Engineer: The site on this HutD-family protein from Cryobacterium is mostly loop, with arginines interspersed among leucines and prolines. A binder has to accommodate positive charge while covering nonpolar surface right beside it.

The target sequence is: MTTTSASQPPHPHQIVHFGRLPRLPLEEGEGGTREIWTASVPGLDFIWQLKLLELRGPTATLRAPSHMHQLAVGMSGPQVLAGPVKRQLPLRRDQAMLVRSPTTVFRRPRLRMAGASRVLVLTFVSDGPDPTFSFDTLSGTASLPADTRAVIVLEGALDLAGDAVPSESALIVAPGAPRPVVDGHARLVILSLDDSTVAVAETP

The starting design, an 83-residue minibinder, is: SNEFEGLTEEEKEEKYEIFIEVFEAINDFLDEYEDRMTMDQEKEIKRLYDLLADSYFGSGPPMKEARDIIKQALKEIKEEILR

Predicted starting complex, target first:
Amino acid sequence: MTTTSASQPPHPHQIVHFGRLPRLPLEEGEGGTREIWTASVPGLDFIWQLKLLELRGPTATLRAPSHMHQLAVGMSGPQVLAGPVKRQLPLRRDQAMLVRSPTTVFRRPRLRMAGASRVLVLTFVSDGPDPTFSFDTLSGTASLPADTRAVIVLEGALDLAGDAVPSESALIVAPGAPRPVVDGHARLVILSLDDSTVAVAETP
Amino acid sequence: SNEFEGLTEEEKEEKYEIFIEVFEAINDFLDEYEDRMTMDQEKEIKRLYDLLADSYFGSGPPMKEARDIIKQALKEIKEEILR
């Protein structure tokens, strides 16, 4: 048995299993939220945050700091409408929507037996480049794009250097890490952003 | 390729206005009749939401036709409930 050291070096990749994350209530609306990853610098607000929303009521509202925008990705369950306060548009599975507002409103079909609509939301600093995304089906070995920051496994599974990345989990890629090489059969969302443009302040 | 690519802003807005009109009509129907519906009727409502979305994304009938189909289906469900 090896003793864990408090000063272990950071890993270039993290695997986050959604089912192991704490479920918190939504601030506005019925359902829950799970925080997948928050990228931040010490002493500052986060640079970007990825959450999984479980929407159960007819409406929900997600509020972010005023300098942030959001990318919403339809994951599963009944179709939702998503968008800024003034206008919500349909967002279905395997679609994404860039919301140029700190506030995103979700609306759902009013079906009592429909179950939850699940939506991934990336909240990011609005004064830099927009994030990019792609929906991919992978079969075999592939090297992910260089600016990849998150890969969400929607169906199937991937392997990264012997570590399993099953469905309902995310692979988080550290800035400056070598490009991940993954193998498997999976339907994916790949999220990329340039978080090197956010100033990092160090406190002595 | 999708014929809805390259729509004018006015055409996109009309499409959105019809979508919201019908979406709200289904919601209003449920506000009144939800407690009196069978499971099969609830499945039909789900199909109507799906049809509306398919029409919006260009994989179903034109929006005005979808509106007519959905309104007729709601009328038929209402008649079954009140029978």

Analyst: All structures and outcomes here come from computational prediction, not from measurement. Each mutant is made from, and compared with, the best design so far, called the template.

Engineer: What does S59E do, in a binder loop?

Analyst: It is predicted to improve binding. Ser59 only grazes the target's Arg92, whereas glutamate forms a salt bridge with it. A longer polar side chain may suit this spot, though that doesn't establish that the charge is responsible. Glu59 joins the template.

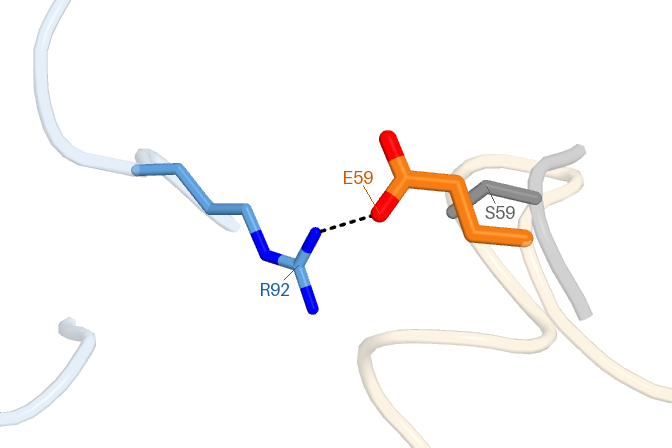
S59E beside target Arg92, with the old side chain in gray, the new one in orange and target residues in blue. In every panel, a dashed line is a polar contact in that particular model; only those that persist from model to model count as bonds in the text.

Engineer: And Y16L, in the first helix?

Analyst: Predicted affinity decreases, so Tyr16 stays. Tyrosine lies against the target's Arg87 and Leu89. Leucine keeps both contacts and adds Pro90, while the binder's Asn27 loses a backbone hydrogen bond to target Arg110. Nonpolar contact alone apparently doesn't replace what tyrosine offers.

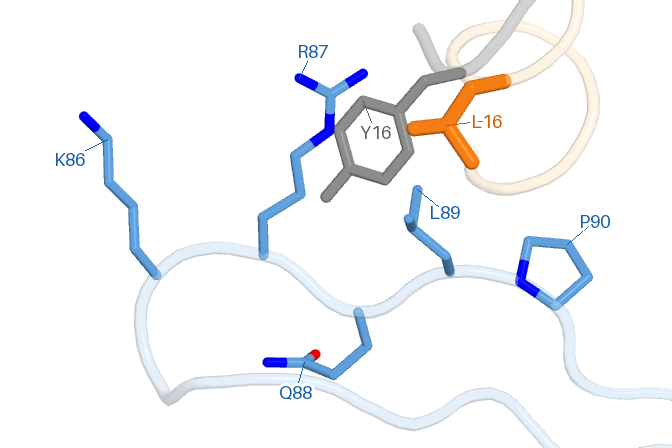
Y16L with target Arg87, Gln88, Leu89 and Pro90.

Engineer: What about removing a charge from the second helix with E42Q?

Analyst: That is predicted to be tolerated, with no clear gain, and the template is unchanged. The salt bridge from Glu42 to target Arg112 gives way to glutamine packing against Leu111 and Met113, so one kind of contact may offset the other.

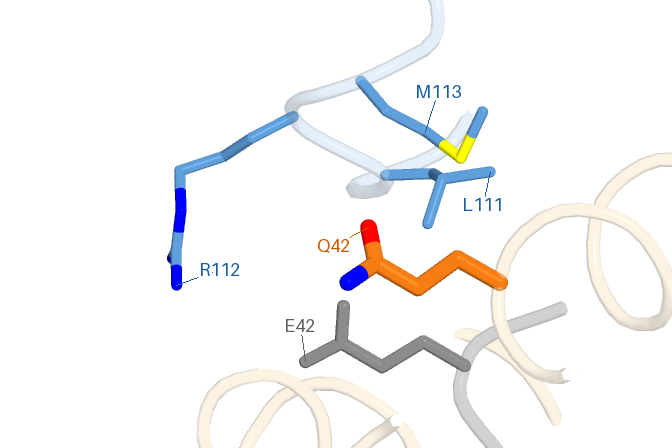
E42Q with target Leu111, Arg112 and Met113.

Engineer: How does Y49Q fare, further along that helix?

Analyst: It is predicted to be severely damaging and is set aside. Tyr49 rests on the target's Pro109 and Leu111 and hydrogen-bonds to the backbone of Arg110. The mutant cannot be placed reliably, so its contacts are unknown, but a flexible amide is plausibly a poor substitute for a broad ring.

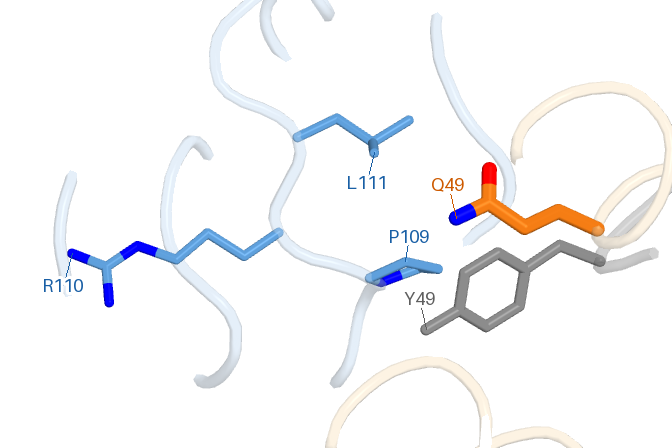
Y49Q with target Pro109, Arg110 and Leu111.

Engineer: N27Q lengthens an amide in the first helix by one carbon. What follows?

Analyst: Predicted affinity increases, and Gln27 is carried forward. Asn27 has packing and a backbone hydrogen bond with target Arg110, while glutamine only brushes Pro58 and the stretch from Arg107 to Arg110. Those light contacts don't explain the gain, which may arise elsewhere. Binder Tyr16 gains a hydrogen bond to the target's Gln88 backbone, and binder Leu30 reaches Pro109 and Leu111, although Tyr49 lets go of target Arg110 and Leu111.

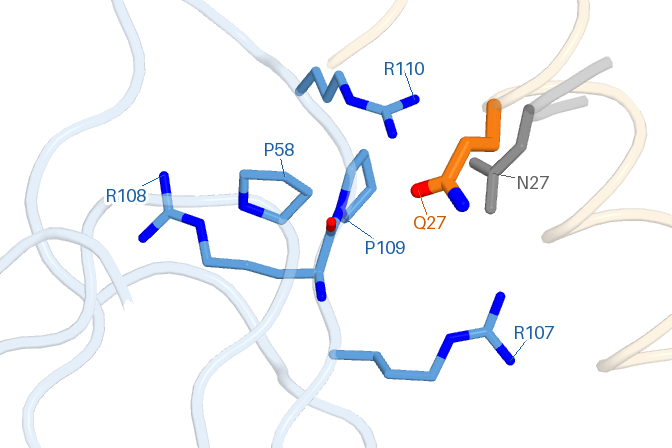
N27Q with target Pro58 and Arg107 through Arg110.

Engineer: What happens with Y16F, which removes a hydroxyl?

Analyst: It is predicted to impair binding greatly, so the template keeps tyrosine. Phenylalanine still meets the target's Arg87 and Leu89 but cannot hydrogen-bond to the Gln88 backbone, and the binder's Phe23 and Leu30 lose some packing. Since leucine also falls short, the likely requirement is a ring that carries a hydroxyl.

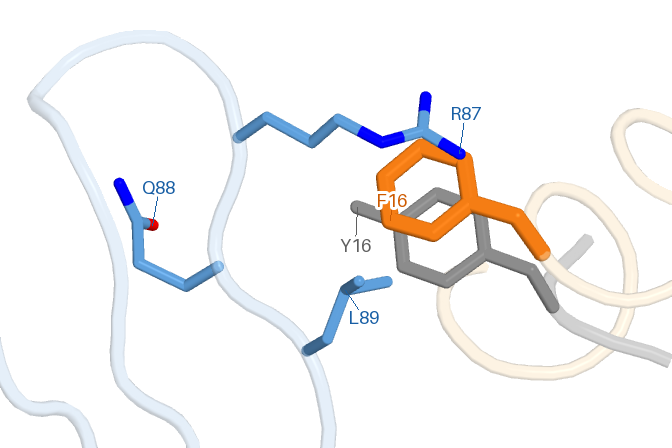
Y16F with target Arg87, Gln88 and Leu89.

Engineer: And Y49L, an aliphatic side chain in place of the ring?

Analyst: Predicted affinity decreases sharply, and Tyr49 remains. In this template, tyrosine contacts the target's Gln79 and Pro109 and hydrogen-bonds to the Gln79 backbone. Leucine retains only Pro109, and binder Tyr16 loses its bond to Gln88. Taken with the glutamine mutant, this suggests that the position needs the size or flatness of a ring.

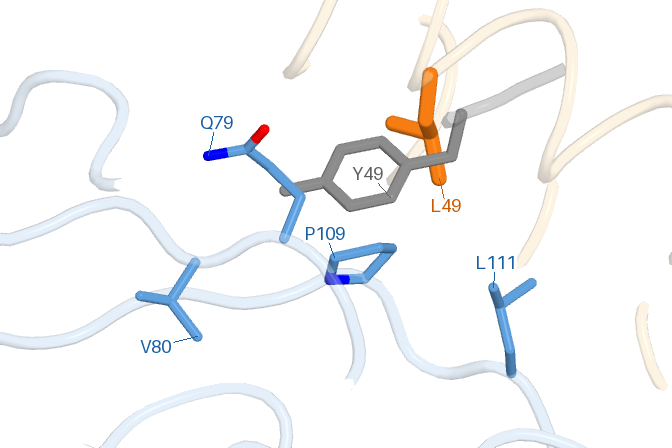
Y49L with target Gln79, Val80, Pro109 and Leu111.

Engineer: What does E24W do in the first helix?

Analyst: This substitution is predicted to be highly damaging and is not kept. Glu24 forms a salt bridge with target Arg107, whereas tryptophan merely lies against it. Binder Leu30 also loses contact with Pro109 and Leu111. The lost charge pair is a likely cause, though the added bulk may contribute.

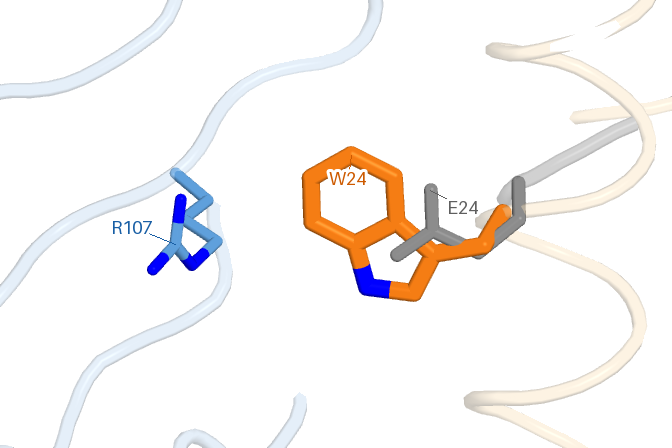
E24W beside target Arg107.

Engineer: How about A53F, in the second helix?

Analyst: It is predicted to be advantageous. Alanine reaches only the target's Gln79, while phenylalanine also touches Val80, Leu81, Pro90 and Pro109. The ring appears to fill space over a largely nonpolar patch that a methyl group leaves uncovered. Nearby, binder Tyr49 regains its contacts with Arg110 and Leu111. Phe53 enters the template.

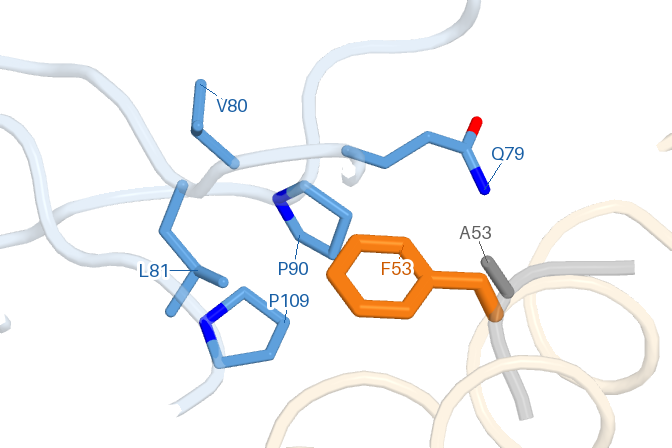
A53F with target Gln79, Val80, Leu81, Pro90 and Pro109.

Engineer: Back at binder position 42, what about E42V?

Analyst: Predicted affinity is essentially unchanged, and Glu42 stays. Here glutamate packs against the target's Arg112 and Met113, with both a salt bridge and a hydrogen bond to Arg112. Valine scarcely reaches that arginine. As glutamine is also tolerated, these contacts seem to add little, perhaps because water competes well for the charges.

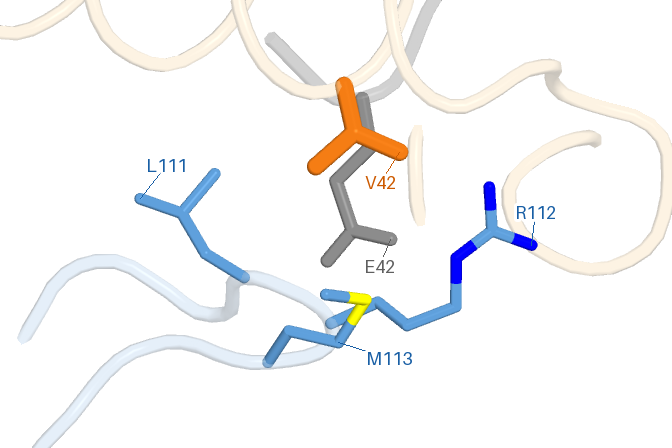
E42V with target Leu111, Arg112 and Met113.

Engineer: And E34Q, in the loop after the first helix?

Analyst: It is predicted to be tolerated, leaving the template as it is. Glu34 pairs with target Arg110 and rests against Arg112. Glutamine gives up the salt bridge but keeps the packing and makes backbone-mediated hydrogen bonds with both arginines, which may compensate.

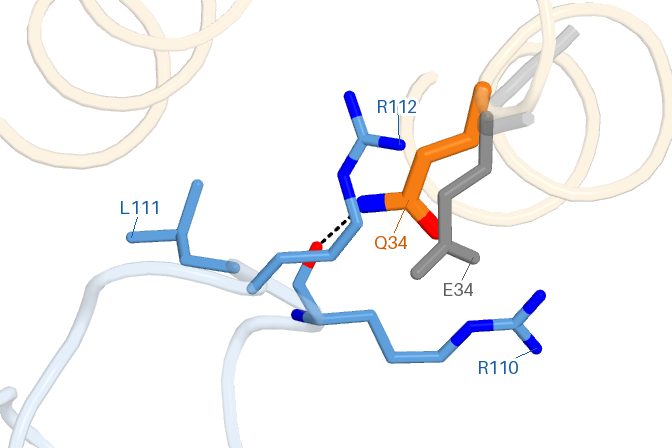
E34Q with target Arg110, Leu111 and Arg112.

Engineer: What comes of K78R, in the third helix?

Analyst: Predicted binding stays about the same, so Lys78 remains. Neither side chain makes lasting contact with the target, and both are positive, so the interface presumably registers little difference.

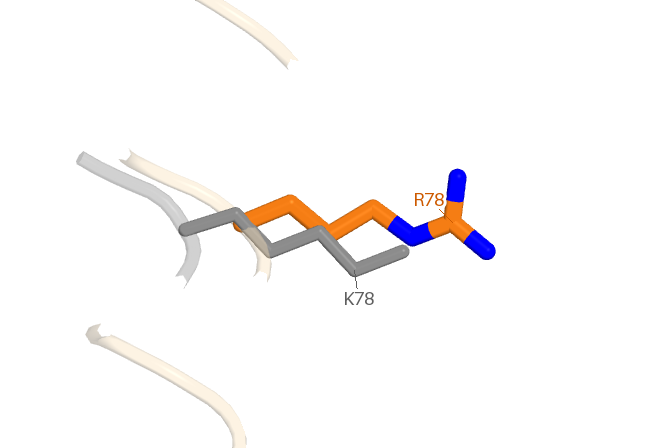
K78R, with no target residue close enough to be drawn.

Engineer: L30A shortens a side chain in the first helix. How does that fare?

Analyst: It is predicted to improve binding, and this mutant becomes the template. Alanine contacts target Arg110, as leucine does. Around it, binder Gln27 gains a hydrogen bond to the Arg108 backbone, and binder Asp31 and Glu42 settle against Arg110 and Leu111, respectively. The binder's Glu34 loses its salt bridge and Phe23 a contact. The smaller residue may let its neighbors fit the target loop better.

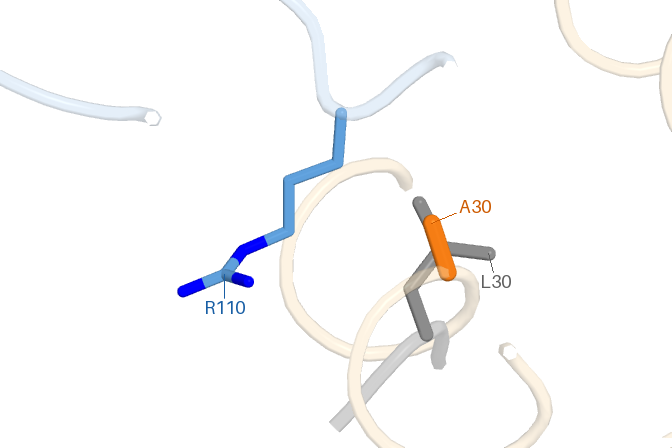
L30A beside target Arg110.

Engineer: What does E59N do in the binder loop?

Analyst: It is predicted to be neutral, and Glu59 is retained. The salt bridge with target Arg92 disappears, and asparagine finds no steady partner. The bridge therefore seems dispensable in this template, and the contacts don't explain why glutamate outranks serine yet only matches asparagine.

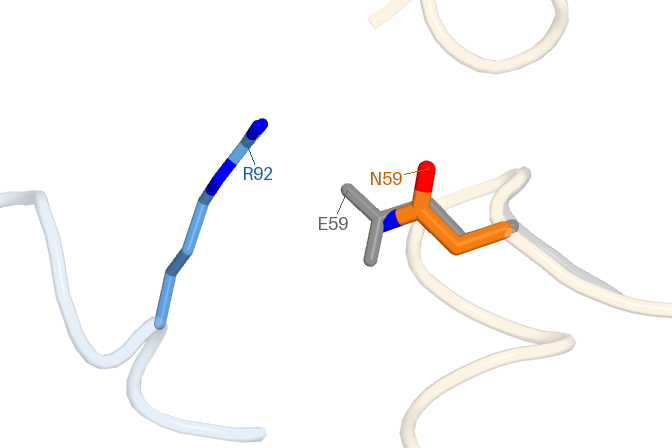
E59N beside target Arg92.

Engineer: And Y49F?

Analyst: That is predicted to be tolerated, without displacing the template. Phenylalanine loses the hydrogen bond to the target's Arg110 backbone but still covers Pro109 and Leu111. Set against glutamine and leucine, albeit in earlier templates, this points to the ring as the important part. The same substitution at binder position 16 carries a large predicted cost, so each tyrosine has to be judged in its own surroundings.

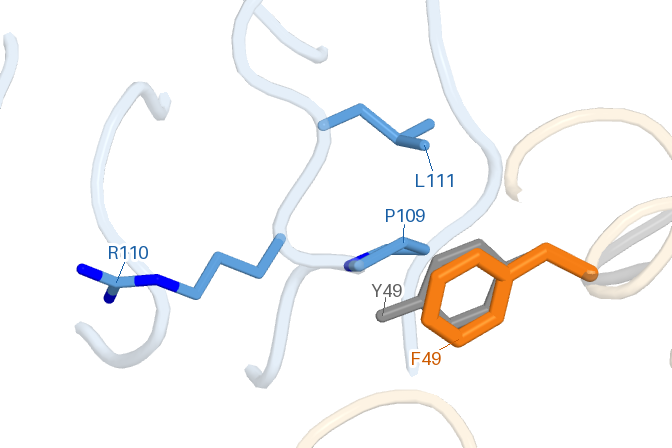
Y49F with target Pro109, Arg110 and Leu111.

Engineer: Which design ranks best overall?

Analyst: The one carrying N27Q+L30A+A53F+S59E. Its predicted binding is far better than that of the starting design, and its interface is modelled with confidence.

Its sequence is: SNEFEGLTEEEKEEKYEIFIEVFEAIQDFADEYEDRMTMDQEKEIKRLYDLLFDSYFGEGPPMKEARDIIKQALKEIKEEILR

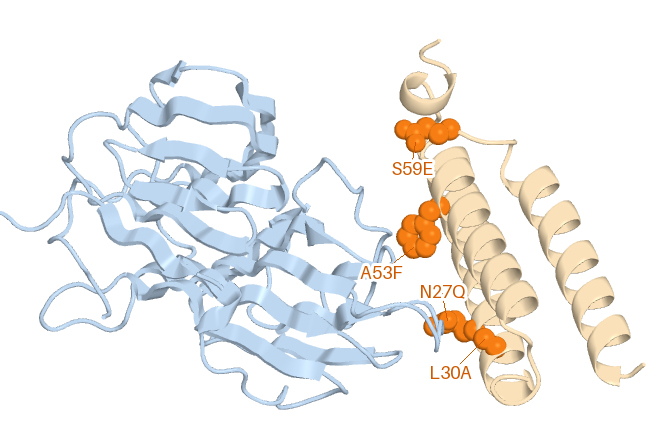
The whole final complex, with the target in pale blue, the binder in pale orange and the side chains that differ from the start as orange spheres.

Engineer: So what does this target want from a binder?

Analyst: The predictions favor aromatic rings over its nonpolar patches. That means tyrosine or phenylalanine at binder position 49, against target Pro109 and Leu111, and phenylalanine at 53, against Val80, Leu81 and Pro90. At binder position 16 they favor tyrosine specifically, probably because its hydroxyl can reach the target's Gln88 backbone. Beside target Arg110, they prefer glutamine at binder position 27, which ends up bonding to the loop's backbone, and a small alanine at 30.

The charge pairs appear unequal. Binder Glu24, opposite Arg107, is worth keeping, though only tryptophan is compared with it. Glutamate is favored over serine at 59, yet the acids at binder positions 34, 42 and 59 can each be exchanged for a neutral residue with little predicted effect. What the predictions warn against is removing the ring at 49, losing the hydroxyl at 16, or trading the acid at 24 for a bulky aromatic.